# A helical minibinder against an Acidobacteriaceae ArsR family regulator

A tryptophan sits beside a tyrosine on one helix of the target, an ArsR family transcriptional regulator from Acidobacteriaceae. Around this pair lie small hydrophobic residues, a histidine-bearing loop and two arginines. All structures and binding effects described here are computed, not measured.

Target sequence: MSEANLPEIDRVVHEPARLAILTVLASCAQADFLFLERATGLTRGNLSVQLTRLEEAGFVTITKTIERKRTLTMVSLAARGRAALEEYWESMEQLRAMARTRPASSKKQSLPGKLHPARG

Starting binder sequence: SEEERYYRELVEDVMKDGEKVFPPEEVENIRTVLLNAVPSSEITRFLEAIRRLYREGGISRELLFRLILSAYVMVLQ

A model of the two together, with the target as the first chain:
Amino acid sequence: MSEANLPEIDRVVHEPARLAILTVLASCAQADFLFLERATGLTRGNLSVQLTRLEEAGFVTITKTIERKRTLTMVSLAARGRAALEEYWESMEQLRAMARTRPASSKKQSLPGKLHPARG
Amino acid sequence: SEEERYYRELVEDVMKDGEKVFPPEEVENIRTVLLNAVPSSEITRFLEAIRRLYREGGISRELLFRLILSAYVMVLQ
């Protein structure tokens, strides 16, 4: 008898817009607002709201400056954000593994080999 | 509707890329679940982001796999 082992899902991370932002930031040292807007496809207003949510969670660092009457916003992934994202991916893998152990209505062992991020 | 057709095409694009990172049976299952969902602007924009990040942004197959899996879980909830 195994105890239910449902992974906790970080609801700040598990949101379409925020996850897209975090993924972009994990891929680069920092990004400006325009780059994030283009990379994620988010509207300017939504991107601003989501960045505020991520900053409140301690997941990103936002630096704003004003040049030529325009706000320049630079964003980087904080250490806590990187850790939260890694933990989130582990939870997603646990959920996938649980789905693959469905009751024996299908015994197919169509394992495709490991294409997953188990590499450090 | 035109929105539903666009959503279907978007799912097809994403899952064509997903063939590179999921076994065929999982691809079919995920595609079916995504197509049966009532499309929301949030999920639609997320699928657009996945497509853009992979095809234009050059994210790894590992990240593509992770993002598609997340979309699948989001729709199931």
């Amino acid at each position: 008898m195994s105890e239910a082992n449902l992974p906790e899902i970080d609801r700040v991370v598990h949101e379409p817009a925020r996850l897209a932002i975090l993924t972009v930031l994990a891929s680069c040292a920092q990004a400006d607002f325009l780059f994030l807007e283009r990379a994620t496809g988010l509207t300017r207003g939504n991107l601003s709201v989501q960045l505020t949510r991520l900053e409140e969670a301690g997941f990103v660092t936002i630096t704003k400056t004003i040049e030529r009457k325009r706000t320049l916003t630079m964003v980087s992934l904080a250490a806590r954000g990187r850790a939260a994202l890694e933990e989130y991916w582990e939870s997603m893998e646990q959920l996938r593994a649980m789905a693959r152990t469905r009751p024996a209505s299908s015994k197919k062992q169509s394992l495709p080999g490991k294409l997953h991020p188990a590499r450090g | 509707s035109e929105e539903e057709r666009y959503y279907r095409e978007l799912v097809e694009d994403v899952m064509k890329d997903g063939e590179k990172v999921f076994p065929p049976e999982e691809v079919e299952n995920i595609r079916t679940v995504l197509l049966n969902a009532v499309p929301s602007s949030e999920i639609t924009r997320f699928l657009e982001a996945i497509r853009r990040l992979y095809r234009e942004g050059g994210i790894s197959r590992e990240l593509l796999f992770r993002l598609i899996l997340s979309a699948y879980v989001m729709v199931l909830q």

The 77-residue binder meets the target mainly through its helices 3 and 4. Each mutant is made from, and compared with, the best design so far, called the template. Edits always refer to binder residues.

## 1. S70N

Binder S70, in helix 4, packs against target Y88 and hydrogen-bonds to it. Predicted affinity falls sharply with asparagine, and the starting design remains the template. The mutant has no reliable docked position. Asparagine can also hydrogen-bond, but its larger amide may not fit so close to the ring.

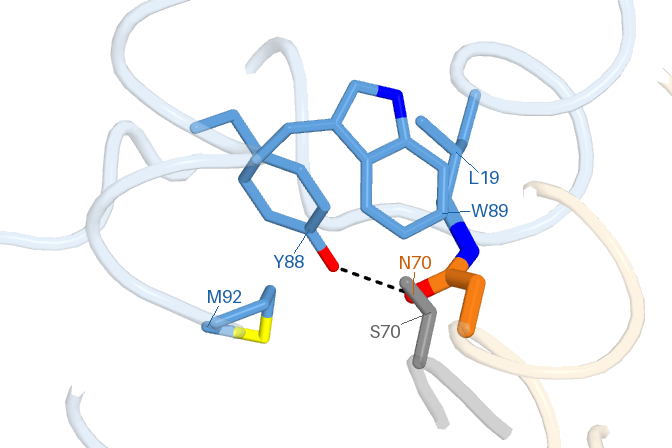
S70N near target L19, Y88, W89 and M92, with the old side chain gray, the new one orange and target residues blue. In every panel, a dashed line is a polar contact in that particular model; the description keeps to bonds found in a majority of the models.

## 2. R66N

One turn earlier, binder R66 lies against target W89. Asparagine here is predicted to weaken binding greatly and is dropped. No dependable complex emerges, probably because a short polar side chain cannot cover the indole as arginine does.

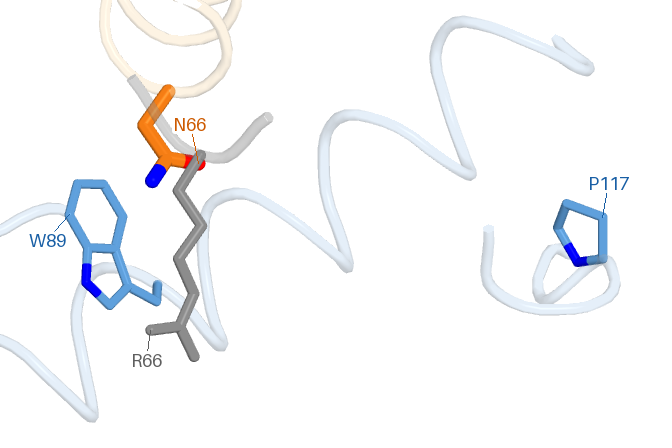
R66N beside target W89 and P117.

## 3. R66K

Lysine now replaces the same arginine on target W89. Predicted affinity is essentially unchanged, so the template stays. K66 still packs against the tryptophan, suggesting that a long, positively charged side chain is sufficient and the guanidinium group is dispensable.

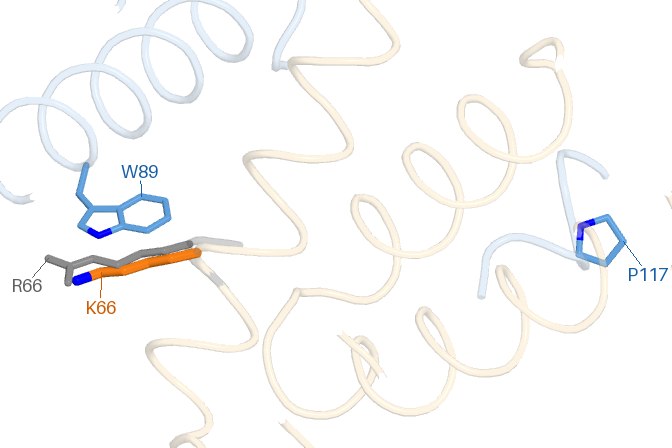
R66K beside target W89 and P117.

## 4. E26R, F65L, R66K

Binder E26, in helix 2, forms salt bridges with target R96 and R100. Binder F65 rests on target E93 and R96, and R66 on W89. The mutant comes out far behind in the prediction and is discarded, with its placement uncertain. Since R66K alone is neutral, the other edits are the likelier causes: E26R would bring positive charge toward two arginines, and F65L removes an aromatic face.

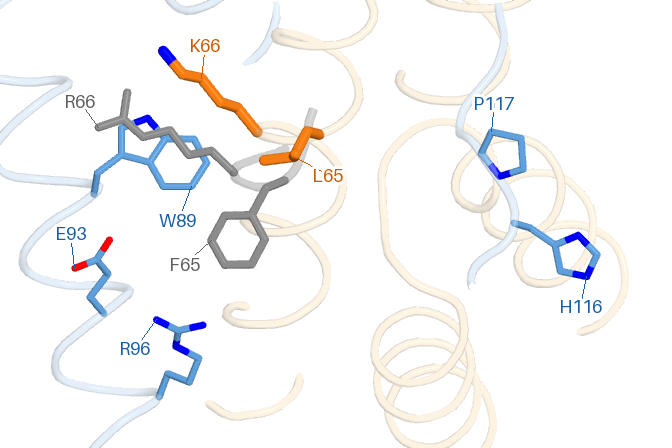
R66K and F65L near target W89, E93 and R96.

## 5. E42L, L63V, V73N

Binder E42 sits near the like-charged target E15, L63 touches target T23, and V73 packs against target H14, M92 and L95. Together the edits are predicted to weaken binding severely, and none is kept. No convincing binding mode is found. A polar amide among the nonpolar neighbors of position 73 is a plausible liability, though it is not tested alone.

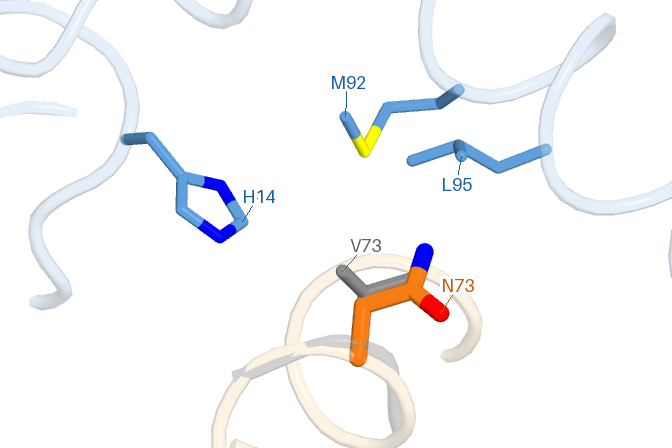
V73N, superposed on the template's pose, with target H14, M92 and L95.

## 6. E25D, E26D, F65R

Binder E25 has no consistent target contact, E26 pairs with target R96 and R100, and F65 lies on target E93 and R96. The prediction puts this mutant about level with the template, which stays. D25 remains out of contact, D26 keeps both salt bridges, and R65 forms one with target E93. Position 26 seems to tolerate a shorter acid, while the new ion pair at 65 may only offset the lost ring.

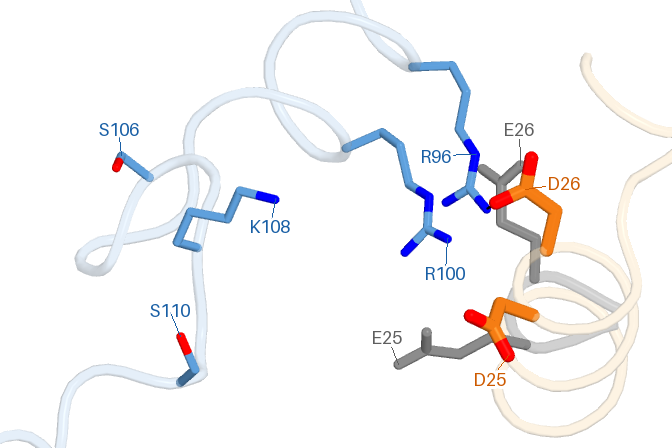
E26D and E25D with target R96, R100 and S106.

## 7. V38P, I43F, F65E

Binder V38, in a loop, makes no persistent target contact. I43 grazes target P16, and F65 packs against target E93 and R96. Predicted affinity rises substantially, and this mutant becomes the template.

E65 forms a salt bridge with target R96 despite lying near the acidic E93, and binder F22 now also packs against R96. Neither P38 nor F43 holds a steady target contact. The new ion pair may help, but so might a stiffer loop or altered packing within the binder, and the three effects cannot be separated.

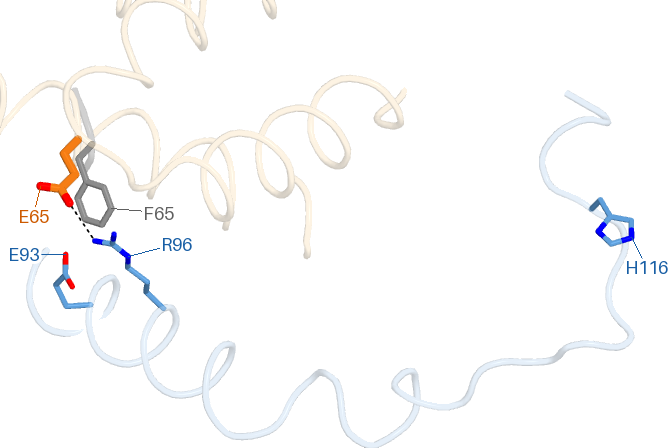
F65E with target E93, R96 and H116.

## 8. R45K, F46D, R66K

In helix 3, binder R45 touches target G41, and F46 covers target P16, L19 and A20. In helix 4, R66 rests on target W89. The mutant falls far behind in the prediction and is not retained.

The binder docks differently. K45 loses its contact, K66 stays on W89, and D46 hydrogen-bonds to target H14 while keeping only P16 of its former partners. Exchanging a ring for a carboxylate on a hydrophobic patch is probably the main cost.

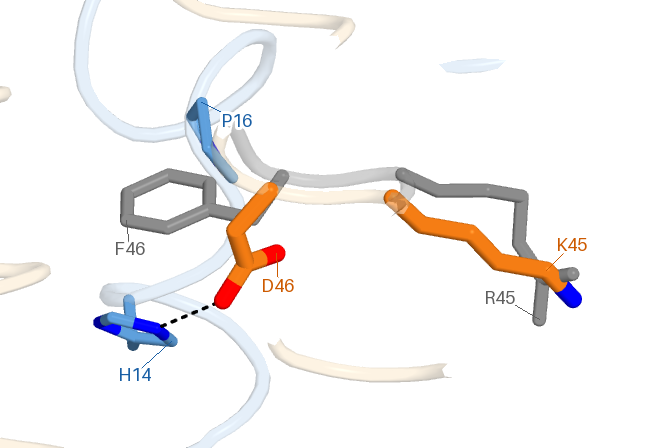
F46D and R45K near target H14 and P16, with the old binder superposed on the new pose.

## 9. R52K, I59V, L67M

Binder R52 packs against target A39 and hydrogen-bonds to its backbone. I59 brushes target S27, and L67 contacts target L19 and T23. These edits are predicted to weaken binding markedly, so the template stands. K52 bonds to the backbone of target R38 instead, V59 still brushes S27, and M67 keeps only T23. Such modest contact changes do not readily explain so large a loss.

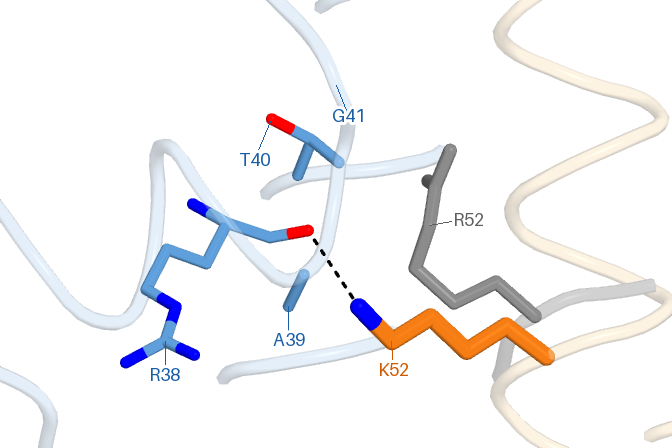
R52K beside target R38, A39, T40 and G41.

## 10. A49F

Binder A49, in helix 3, touches only target T40. Phenylalanine is predicted to strengthen binding, and the mutant becomes the template, carrying V38P, I43F and F65E with it.

The ring reaches target A20, T23, V24 and A39 as well as T40, although binder L53 loses contact with V24. These small, largely nonpolar residues appear to line a hollow that alanine leaves unfilled. With only one edit, the gain can be assigned to this position.

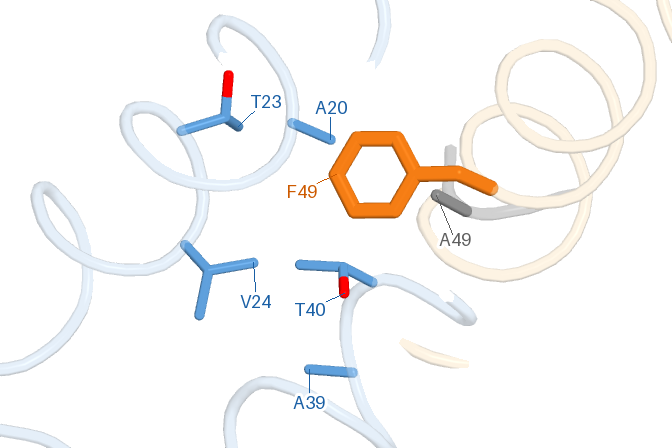
A49F among target A20, T23, V24, A39 and T40.

## 11. F49V, R66L, M74D

Binder F49 occupies that hollow, R66 lies on target W89, and M74 packs against target H14, E15 and P16. Predicted affinity drops steeply, and the edits are discarded. The mutant cannot be placed with confidence. Any of the three could contribute: valine fills less space, leucine lacks arginine's reach and charge, and aspartate would sit near the acidic E15.

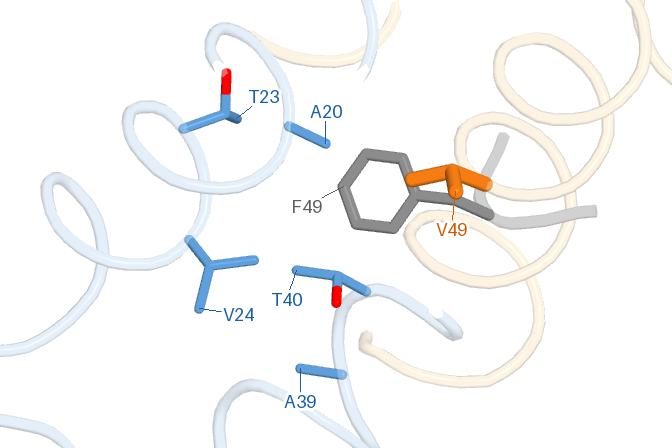
F49V with target A20, T23, V24, A39 and T40.

## 12. F46L, L63A, Q77W

Binder F46 covers target P16, L19 and A20, while L63 contacts target T23 and W89. The terminal Q77 only skims target I9 and H14. This mutant comes out behind in the prediction and is set aside.

W77 packs against target L6, L95, R102 and L111 and hydrogen-bonds to the L95 backbone. However, the binder shifts: L46 retains only P16, A63 hardly reaches T23, and F49 trades T23 and V24 for P16 and A17. The new terminal contacts apparently do not repay the disturbed central packing.

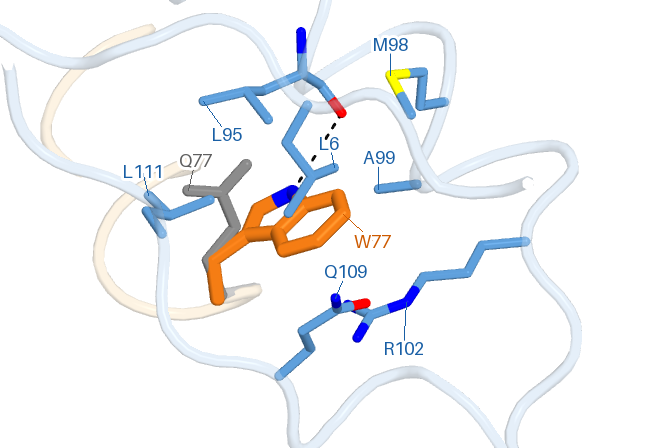
Q77W near target L6, L95, R102 and L111, with the old binder superposed on the new pose.

## 13. F22V, L63Q, V73I

Binder F22 rests on target R96, L63 on target T23 and W89, and V73 on target H14. Predicted affinity hardly moves, and the template is retained. V22 loses its contact and Q63 merely grazes target S27, whereas I73 adds target M92 and L95. Either the losses at 22 and 63 matter little, or the larger residue at 73 compensates.

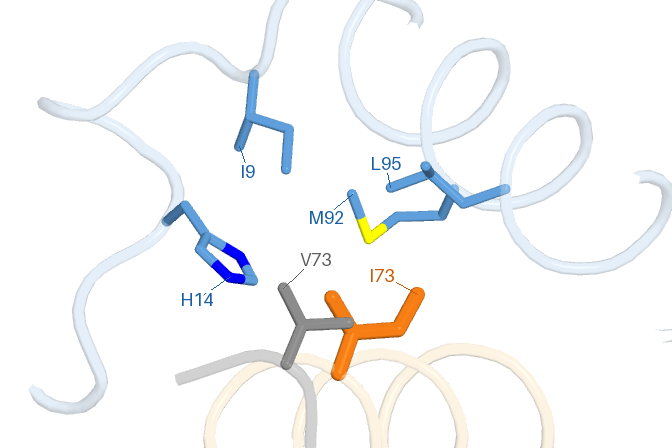
V73I with target I9, H14, M92 and L95.

## 14. F46W, M74V, Q77F

Binder F46 lies over target P16, L19 and A20, and M74 over target H14, E15 and P16. Q77 lightly touches target I9 and H14. The combination is predicted to weaken binding greatly and is dropped.

F77 finds target L6 and L95, but W46 keeps only P16 and V74 scarcely contacts H14. The binder shifts, and F49 loses target T23, V24 and A39. As in mutant 12, an aromatic terminus and a replaced F46 accompany poorer seating of helix 3, so either could be responsible.

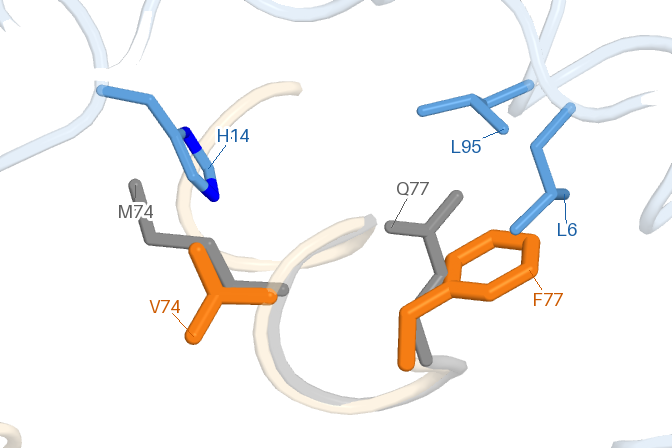
Q77F and M74V near target L6, H14 and L95, with the old binder superposed on the new pose.

## 15. R66K

Binder R66, still against target W89, is exchanged for lysine in the current template. The two designs come out about even in the prediction, and arginine stays. K66 preserves the tryptophan contact, as it does in mutant 3.

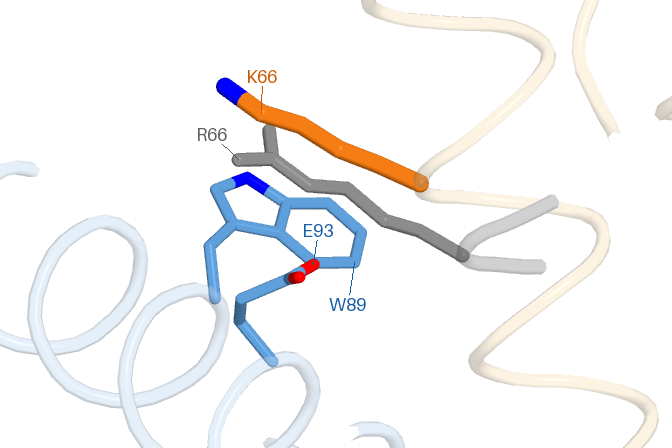
R66K beside target W89 and E93.

## 16. L67I

In this template, binder L67 makes only glancing contact with target L19, T23 and W89. Isoleucine has little effect on predicted affinity and is not adopted. I67 packs against T23, and binder E26 gains a salt bridge with target R100. An aliphatic residue of this size seems to serve whichever way it branches.

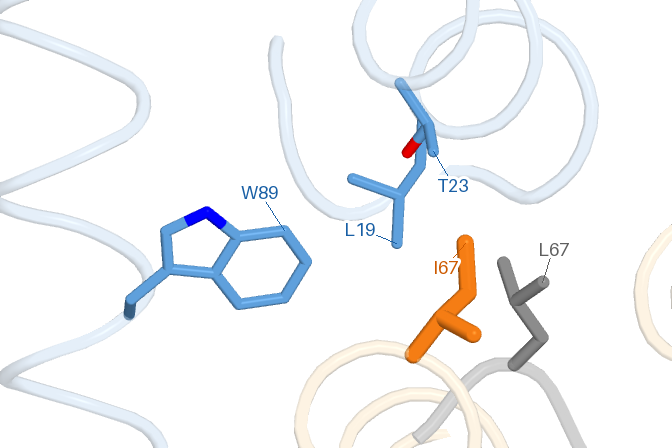
L67I with target L19, T23 and W89.

## 17. L69M, S70T, M74P

Binder L69 packs against target M92 and R96, S70 hydrogen-bonds to target Y88, and M74 covers target H14, E15 and P16. Predicted affinity falls a long way, leaving the template in place.

In a shifted complex, M69 adds target E93, T70 touches target L19 and Y88 without the hydrogen bond, and P74 contacts target H14 and M92. The missing bond and proline's tendency to distort a helix are both plausible causes.

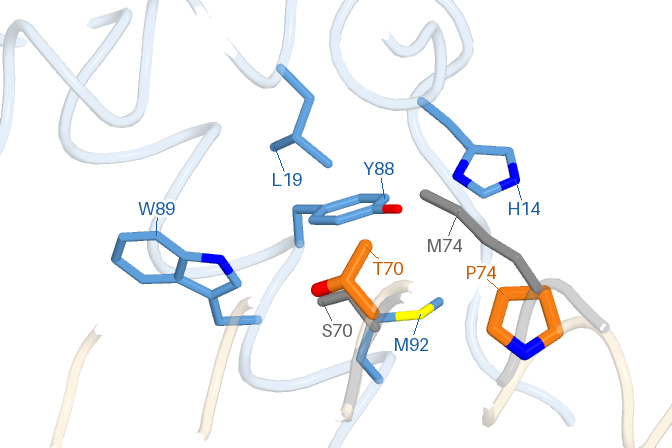
M74P and S70T near target H14, L19, Y88 and M92, with the old binder superposed on the new pose.

## Final design

The best design is mutant 10, which carries V38P, I43F, A49F and F65E. It comes out far ahead of the starting design in the prediction, with a confidently modelled interface.

Final binder sequence: SEEERYYRELVEDVMKDGEKVFPPEEVENIRTVLLNAPPSSEFTRFLEFIRRLYREGGISRELLERLILSAYVMVLQ

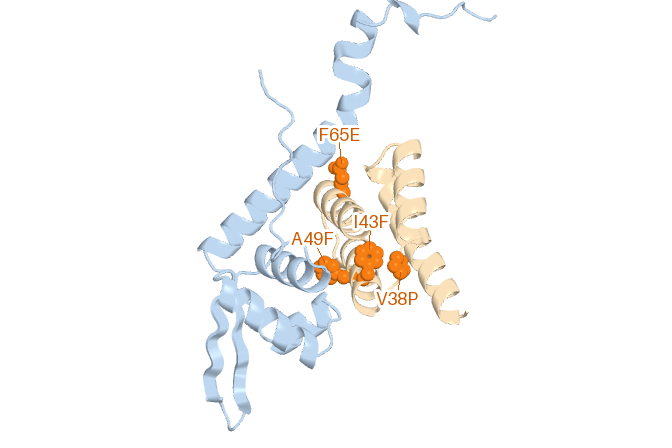
The final complex, with the target pale blue, the binder pale orange and side chains that differ from the start as orange spheres.

## What the target wants from a binder

On binder helix 3, the predictions favor phenylalanine at 49, filling the space among target A20, T23, V24, A39 and T40. They also favor keeping F46 over target P16, L19 and A20, although it is only ever replaced alongside other edits.

On helix 4, they favor arginine or lysine at 66 against target W89, and serine at 70 to hydrogen-bond with target Y88. The best design also keeps nonpolar L69, V73 and M74 along target M92 and the H14–P16 stretch. Acids at binder 26 and 65 complement target R96, though the benefit of E65 is not isolated from V38P and I43F.

The clearest edits to avoid are asparagine at 66 or 70. Evidence from combined edits also argues against positive charge at 26, acids at 46 or 74, proline at 74, and bulky terminal residues whose new contacts come with a loss of packing at 46 and 49.